Engineer: The target is the ubiquinol-cytochrome C reductase iron-sulfur subunit from Hyphomicrobiales, possibly just one domain of it.

Target sequence: MLAAACPGLAQANTEPKPITAPQPGDSFVHLSGPKVGQPVVAEDLQIGAPKLAYPIDPASGEVRRARASQVVLTRLDPALMSDETREVAWNGIVAYSAICTHNGCPVTGMRNPHTLLCPCHESEFDIADKGKVVHGPAQRRLANLPLKTTGDAIMVAGPFSGIIGAQTK

Starting minibinder: EDYDEEDEEYWAGLDEEELEARIELFEEFFEENPGAMSPREFRRARRRMRRRLRRMRERRRRRAAA

In silico complex, binder last:
Amino acid sequence: MLAAACPGLAQANTEPKPITAPQPGDSFVHLSGPKVGQPVVAEDLQIGAPKLAYPIDPASGEVRRARASQVVLTRLDPALMSDETREVAWNGIVAYSAICTHNGCPVTGMRNPHTLLCPCHESEFDIADKGKVVHGPAQRRLANLPLKTTGDAIMVAGPFSGIIGAQTK
Amino acid sequence: EDYDEEDEEYWAGLDEEELEARIELFEEFFEENPGAMSPREFRRARRRMRRRLRRMRERRRRRAAA
């Protein structure tokens, strides 16, 4: 029972609570690397080189900075995607939760150009098939973050497709 | 060796700065979530990433010296 030690949380808060879940219309900022904090653009995303990002409200500049909102952005030839994956991709770009469904580790690598790899226990997820588990201990696909399939820029279309991370309920 | 080749394929497509940043993110993740994996599993994963970073730095230094 340790969370109750925060006195500020025990008082009525008159300020609006920040929205930390990805929202339709969000764009992305780089979470790490040499462009940290800068907007993600299509030219940043190359096959085999996934990028970690936070969603951001482009109108207000509010970054969805919760760990559960961390996203891995990937690029793949649309011809290699399943129909279901293509329906949530934009210009060959598909977004997934960066939080591994095995134990919640950040999914930071790739085994090959179509397979994301979590470094903790080497779960592997097929980015061409909406994050389907293809190896390792994870039991559920990596949650997809649907992108608007049209338009001139990368844009979130809706919430994550399922439970994020290790939690099963 | 064969393990090193798997490490290289694992991080293909990342440059040195990106790998370094991901190691830091991984370390921060474990600090914030110590129950997500055992300390032994964490150290093993971190060692793999650090070995890869070291090899990338060594290759850079060899190219600069040639």

Analyst: However plausible they sound, all the structures and binding effects here are computed, not measured.

Engineer: The first round is F26V, in the binder's second helix. F26 has no contacts to go by, since the starting design has no reliable pose. Does binding become more thermodynamically favourable?

Analyst: Predicted favourability goes up greatly, and this becomes the parent sequence. V26 only grazes the target's P106, P119 and C120, so the benefit probably comes from removing a bulky ring that keeps the helix from settling.

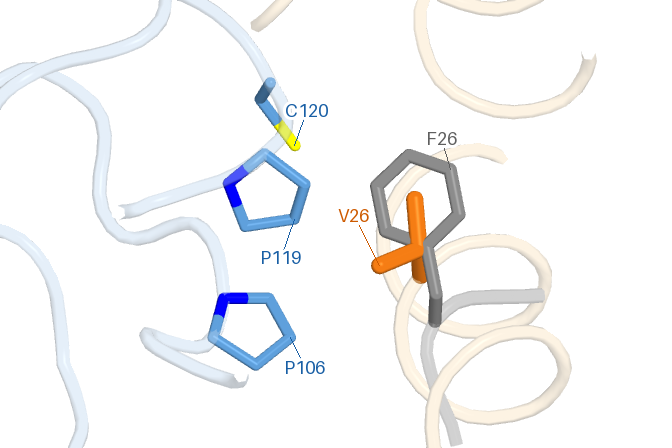
F26V beside target P106, P119 and C120, with the old side chain gray, the new one orange and target residues blue. The close-ups each come from a single predicted structure, whose polar contacts are dashed; a bond that most other predictions lack is treated as absent in the text.

Engineer: In the third helix, E41 hydrogen-bonds to and packs against the target's H121. Would E41R mature affinity?

Analyst: No, predicted affinity stays flat, so the parent stands. R41 keeps the packing but loses the hydrogen bond. Salt bridges appear from binder D7 and R44 to target R111 and E122 respectively, perhaps compensating.

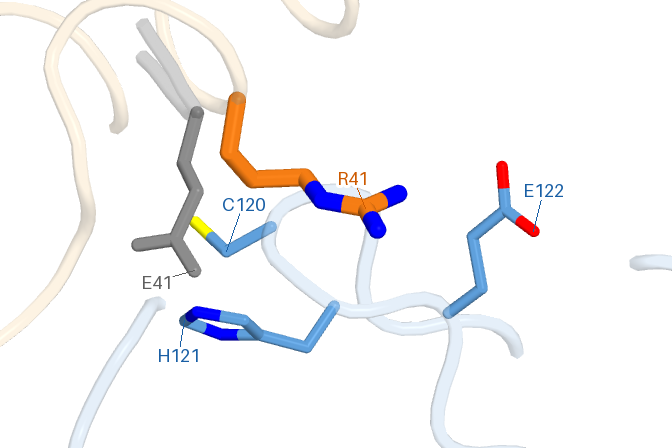
E41R with target C120, H121 and E122.

Engineer: What happens to affinity with G13N/E18D? G13, in the first helix, brushes target A49. E18, in the second, hydrogen-bonds to target S32, packs on G33 and forms a salt bridge with K51.

Analyst: Predicted affinity rises, and both changes enter the parent sequence. The pose shifts, and N13 rests against target Q46. D18 keeps the S32 and K51 interactions and hydrogen-bonds to the G33 backbone. The shorter acid may fit more snugly, but neither change can be credited alone.

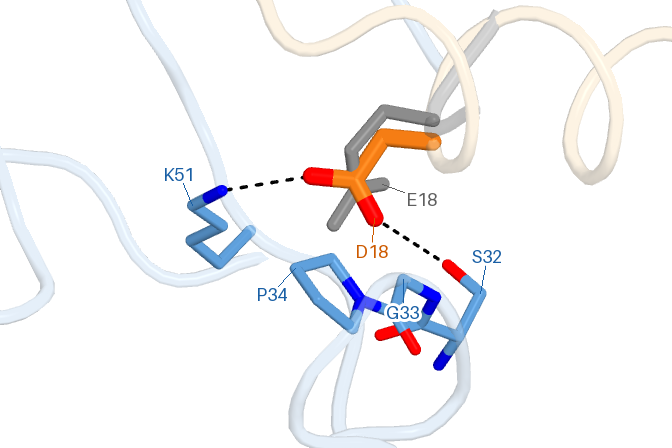
E18D with target S32, G33, P34 and K51.

Engineer: Does M49I/R52Y improve or worsen binding? In the third helix, M49 packs on target P119, while R52 skims G109, M110 and L117.

Analyst: It worsens predicted binding considerably. I49 still meets P119, but Y52 finds no stable contact, and the binder's N-terminus loses packing on target R111 to P113. Either branching at 49 or the ring at 52 could be responsible.

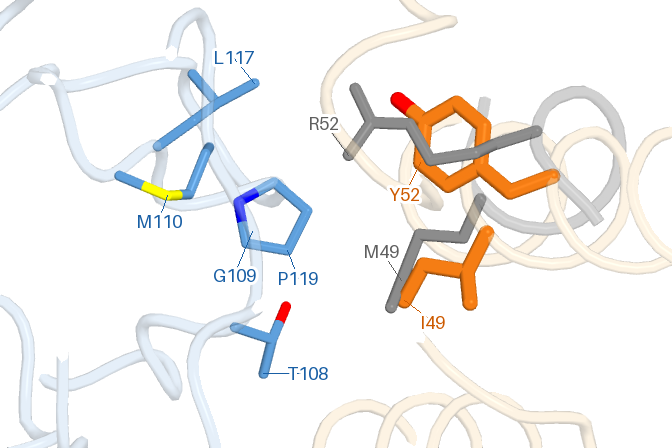
M49I/R52Y with target G109, M110, L117 and P119.

Engineer: F29, in the second helix, lies against the target's R67, G104, C105 and P106. What's the likely effect of F29V?

Analyst: Likely a large loss in binding, with no dependable pose remaining. Valine is presumably too small to cover the patch that the aromatic ring spans.

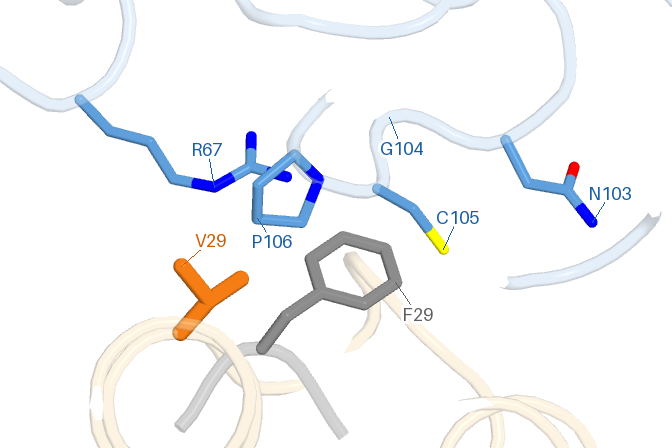
F29V with target R67, G104, C105 and P106.

Engineer: E17, early in that helix, packs on target G33 and P34. Suppose E17K goes in. What happens to binding?

Analyst: Predicted binding decreases sharply. K17 touches G33 but no longer P34. A positive charge may be unwelcome near target K51, and acids generally suit a helix's start better, though no salt bridge to the target is lost here.

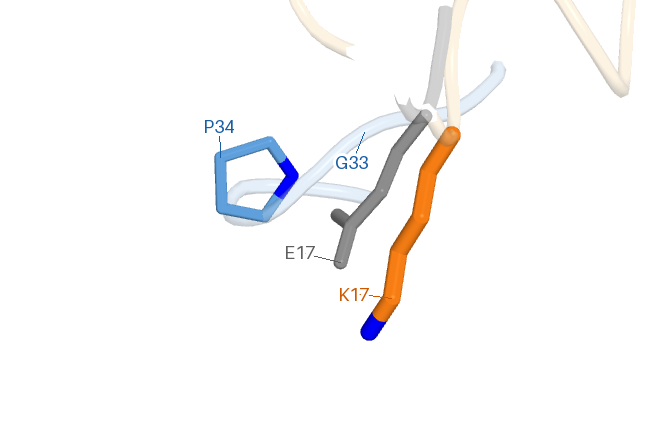
E17K with target G33 and P34.

Engineer: R22, also in the second helix, hydrogen-bonds to the backbones of target P50 and T108 and packs on T108. How does R22K affect the favourability of binding?

Analyst: It goes down steeply in the prediction, and the pose becomes uncertain. Lysine preserves the charge but probably cannot bridge two backbone sites as arginine's broad guanidinium group does.

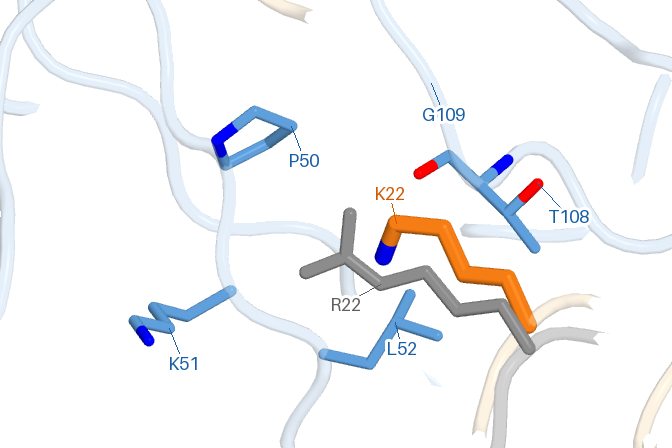
R22K laid onto the parent's pose, with target P50, K51, L52 and T108.

Engineer: Y10, in the first helix, lightly touches target G48 and M110. Is Y10Q an affinity-maturing change?

Analyst: No, it erodes predicted affinity. Q10 makes no lasting contact, and binder D2 and Y3 lose packing around target R111 and N112. The ring may help position this end of the binder.

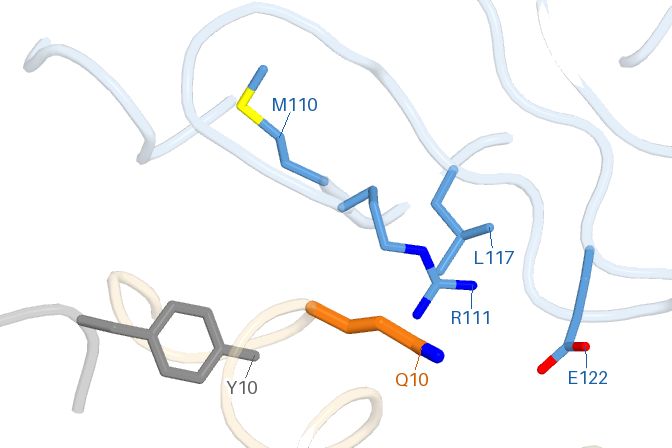
Y10Q with the old binder laid onto the new pose, showing target M110, R111, L117 and E122.

Engineer: D18 hydrogen-bonds to target S32 and the G33 backbone, and pairs with K51. What does D18Y do to affinity?

Analyst: Predicted affinity falls a long way. Y18 packs along target P50, K51 and L52 and hydrogen-bonds to the T108 backbone, but these contacts apparently cannot replace the acid's polar network.

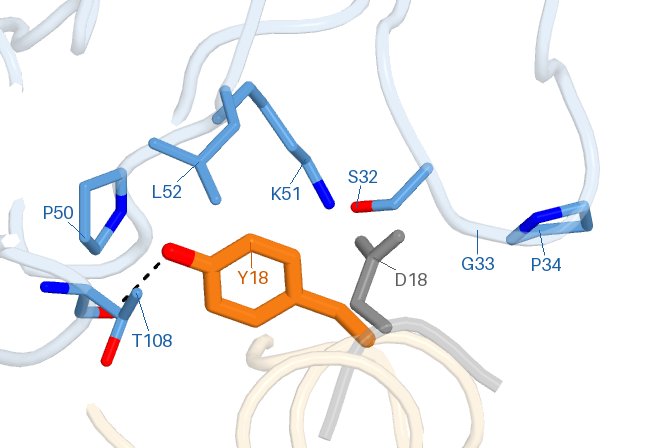
D18Y with target S32, G33, P50, K51, L52 and T108.

Engineer: Back at E41, with its hydrogen bond and packing on target H121, does E41N help or hurt?

Analyst: Neither; the prediction looks neutral, and E41 stays. Like arginine, asparagine keeps only the packing, while a salt bridge appears elsewhere, here between binder D2 and target R111. The hydrogen bond seems dispensable.

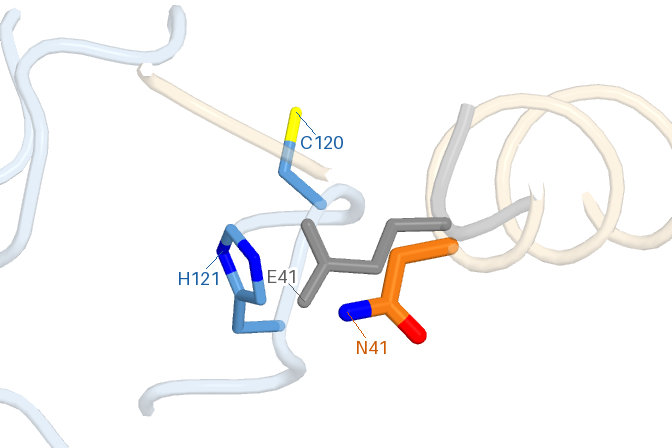
E41N with target C120 and H121.

Engineer: What should I expect from E17M/A45V? E17 rests on target G33 and P34, and A45, in the third helix, on C120.

Analyst: Likely a loss in binding. M17 retains both contacts and V45 adds target P119, yet the pose shifts and binder D2 and Y3 lose packing around target R111. Valine's bulk might displace the binder, or the missing acid might matter; the pair leaves that open.

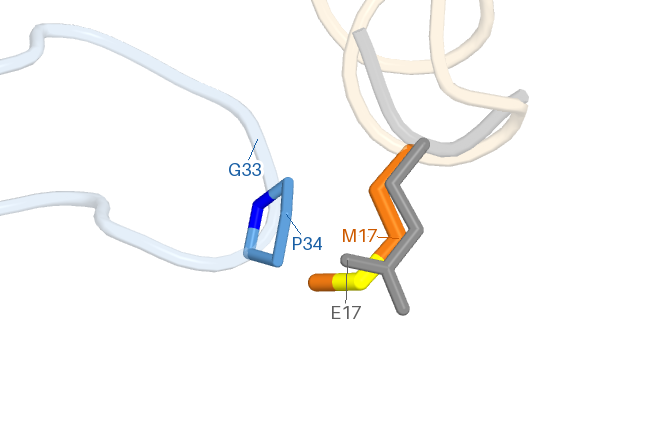
E17M with target G33 and P34.

Engineer: Loop residue D15 packs on target P34, and D18 engages S32, G33 and K51. What happens to binding with D15G/D18L?

Analyst: It is predicted to decrease heavily, leaving no convincing pose. Leucine cannot make the acid's polar bonds, and glycine may loosen the loop, though their effects cannot be separated.

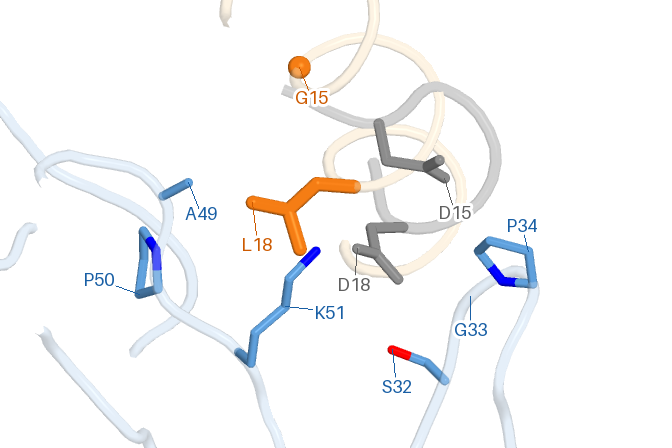
D15G/D18L with target S32, G33, P34 and K51.

Engineer: In the third helix, R48 hydrogen-bonds to the backbones of target P119 and C120, and both packs and forms a salt bridge with E122. Is binding more favourable with R48Y?

Analyst: Predicted favourability drops a great deal. The pose moves, and Y48 lies against target L117 instead. Binder R44 takes over the E122 salt bridge, which suggests that charge pairing alone cannot replace arginine's backbone hydrogen bonds.

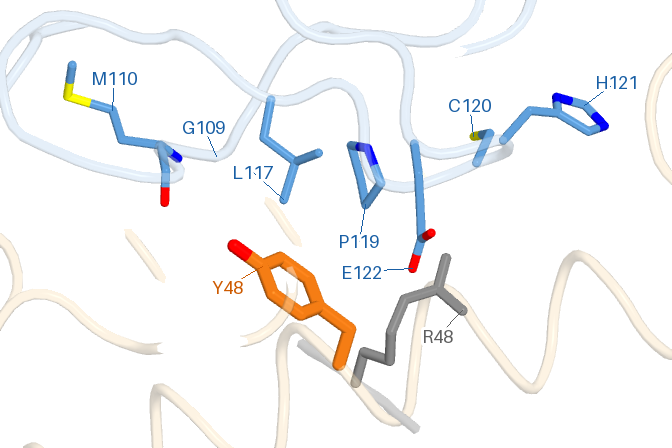
R48Y with target L117, P119, C120 and E122.

Engineer: D7, in the first helix, has no consistent contact with the target. Would D7Y count as affinity maturation?

Analyst: Yes, it matures predicted affinity and joins the parent sequence. Y7 hydrogen-bonds to the target's G48 backbone and packs on G48, M110, N112 and P113. The N-terminal contacts rearrange, with binder E1 bonding to target R111 and binder D4 meeting target N112. Tyrosine probably suits this patch by offering both a broad ring and a hydroxyl.

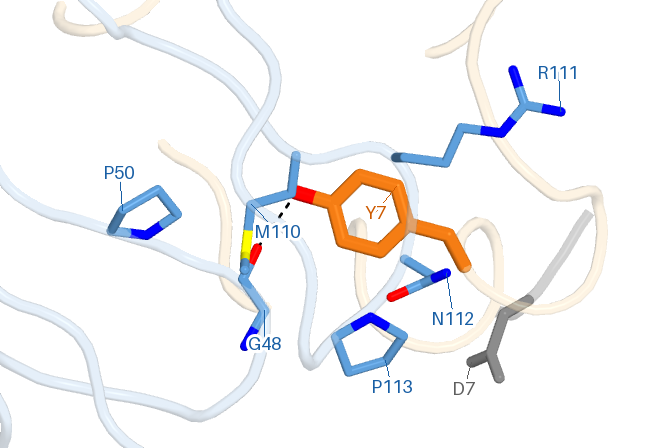
D7Y with the old binder laid onto the new pose, showing target G48, M110, N112 and P113.

Engineer: How does affinity respond to E17D/M49L? E17 sits on target G33 and P34, and M49 on P119.

Analyst: Predicted affinity falls sharply. D17 keeps its charge but touches only G33, L49 loses P119, and binder Y7 loses its hydrogen bond to target G48. Both replacements may lack reach, but this round cannot apportion the loss.

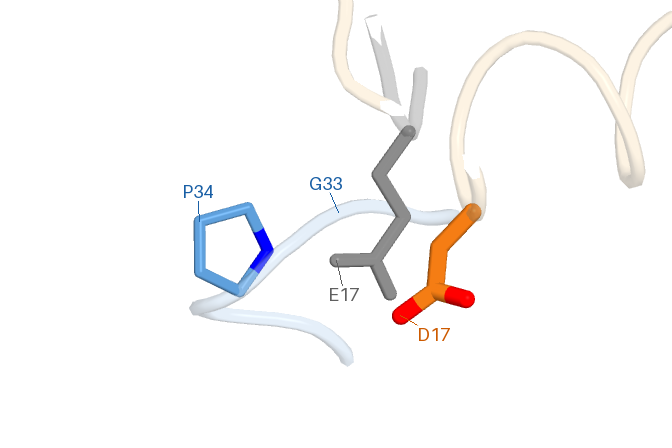
E17D with target G33 and P34.

Engineer: And M49L alone, at that same contact with target P119: better or worse?

Analyst: Predicted binding is much worse, so this change could account for the previous loss by itself. L49 again has no stable contact, and binder Y7 comes off target G48. Methionine's flexible, unbranched chain may fit where branched ones struggle.

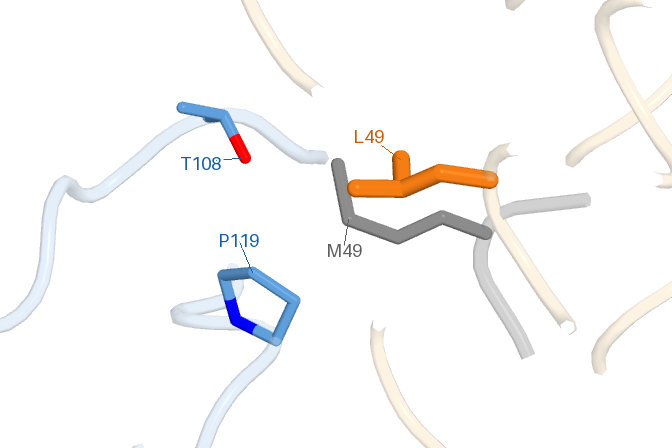
M49L with target T108 and P119.

Engineer: With Y7 now present, D18 still engages target S32, G33 and K51. What's the likely effect of D18Y here?

Analyst: Likely a large loss again. Y18 makes only a hydrogen bond to the target's P50 backbone, and binder Y7 loses its hold on target G48. The acid appears to matter in both backgrounds.

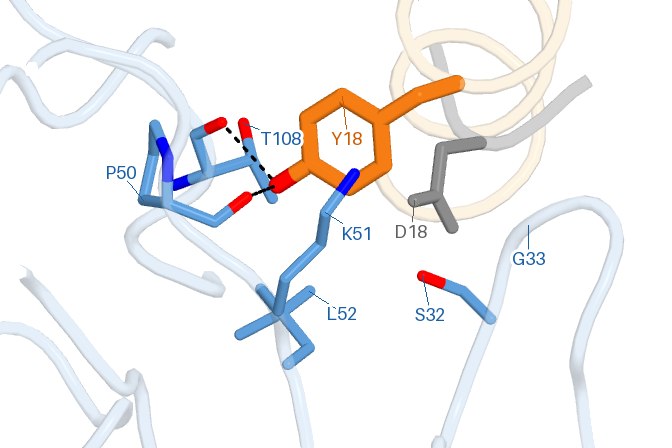
D18Y with target S32, G33, P50, K51 and T108.

Engineer: V26 grazes target P106, P119 and C120, and R52 now hydrogen-bonds to the target's M110 backbone. What if V26S/R52A is introduced?

Analyst: Predicted binding decreases drastically, and no reliable pose emerges. Serine may be too small and polar for that nonpolar spot, and alanine cannot supply arginine's hydrogen bond. Either could be the cause.

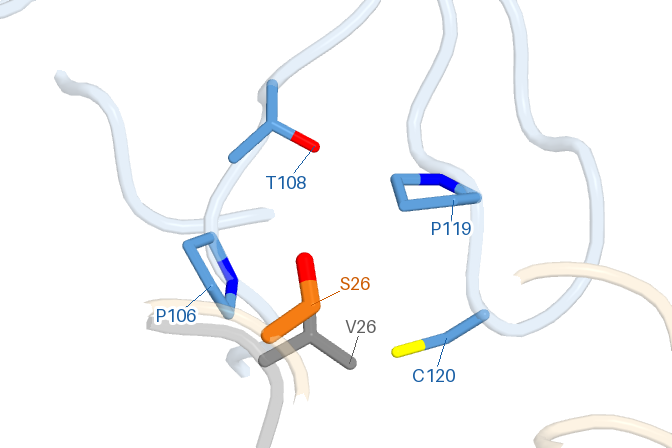
V26S with target P106, T108, P119 and C120.

Engineer: Y3, in the N-terminal loop, packs against target R111. How does Y3D affect the favourability of binding?

Analyst: It goes down markedly in the prediction. Despite its opposite charge, D3 makes no steady contact with R111 or any other target residue, and binder D4 and Y7 lose contacts too. The ring probably steadies this whole segment.

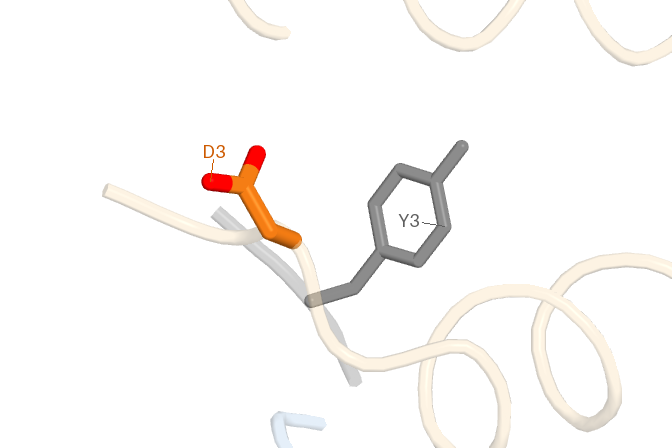
Y3D with the old binder laid onto the new pose and no target residue near enough to draw.

Engineer: Which design comes out best overall?

Analyst: The one carrying D7Y/G13N/E18D/F26V. Its modelled interface is confident, and its predicted binding is far better than the starting design's.

Final sequence: EDYDEEYEEYWANLDEEDLEARIELVEEFFEENPGAMSPREFRRARRRMRRRLRRMRERRRRRAAA

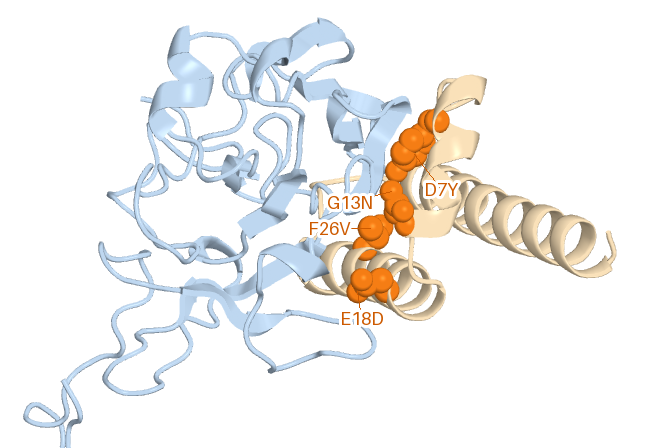
The final complex, with the target pale blue, the binder pale orange and side chains that differ from the start as orange spheres.

Engineer: So what does this target want from a binder?

Analyst: The predictions favour aromatic rings at binder positions 3, 7 and 10, against target R111, I47, G48 and P113, and at 29, over target R67 and G104 to P106. They favour arginines at 22 and 48 for hydrogen bonds to the target's backbone, and an acid at 18 for target S32, G33 and K51. Position 26 appears to suit a compact nonpolar side chain, while methionine at 49 and glutamate at 17 do best against target P119 and P34 respectively. N13 and R52 also contact the target, though neither is changed alone, and position 41 is tolerant.

The predictions argue against bulk at 26, replacing the rings at 3, 10 or 29, and removing the acid at 18. Even conservative swaps such as R22K and M49L are predicted to be costly, so shape and hydrogen-bond geometry seem to matter as much as charge or hydrophobicity.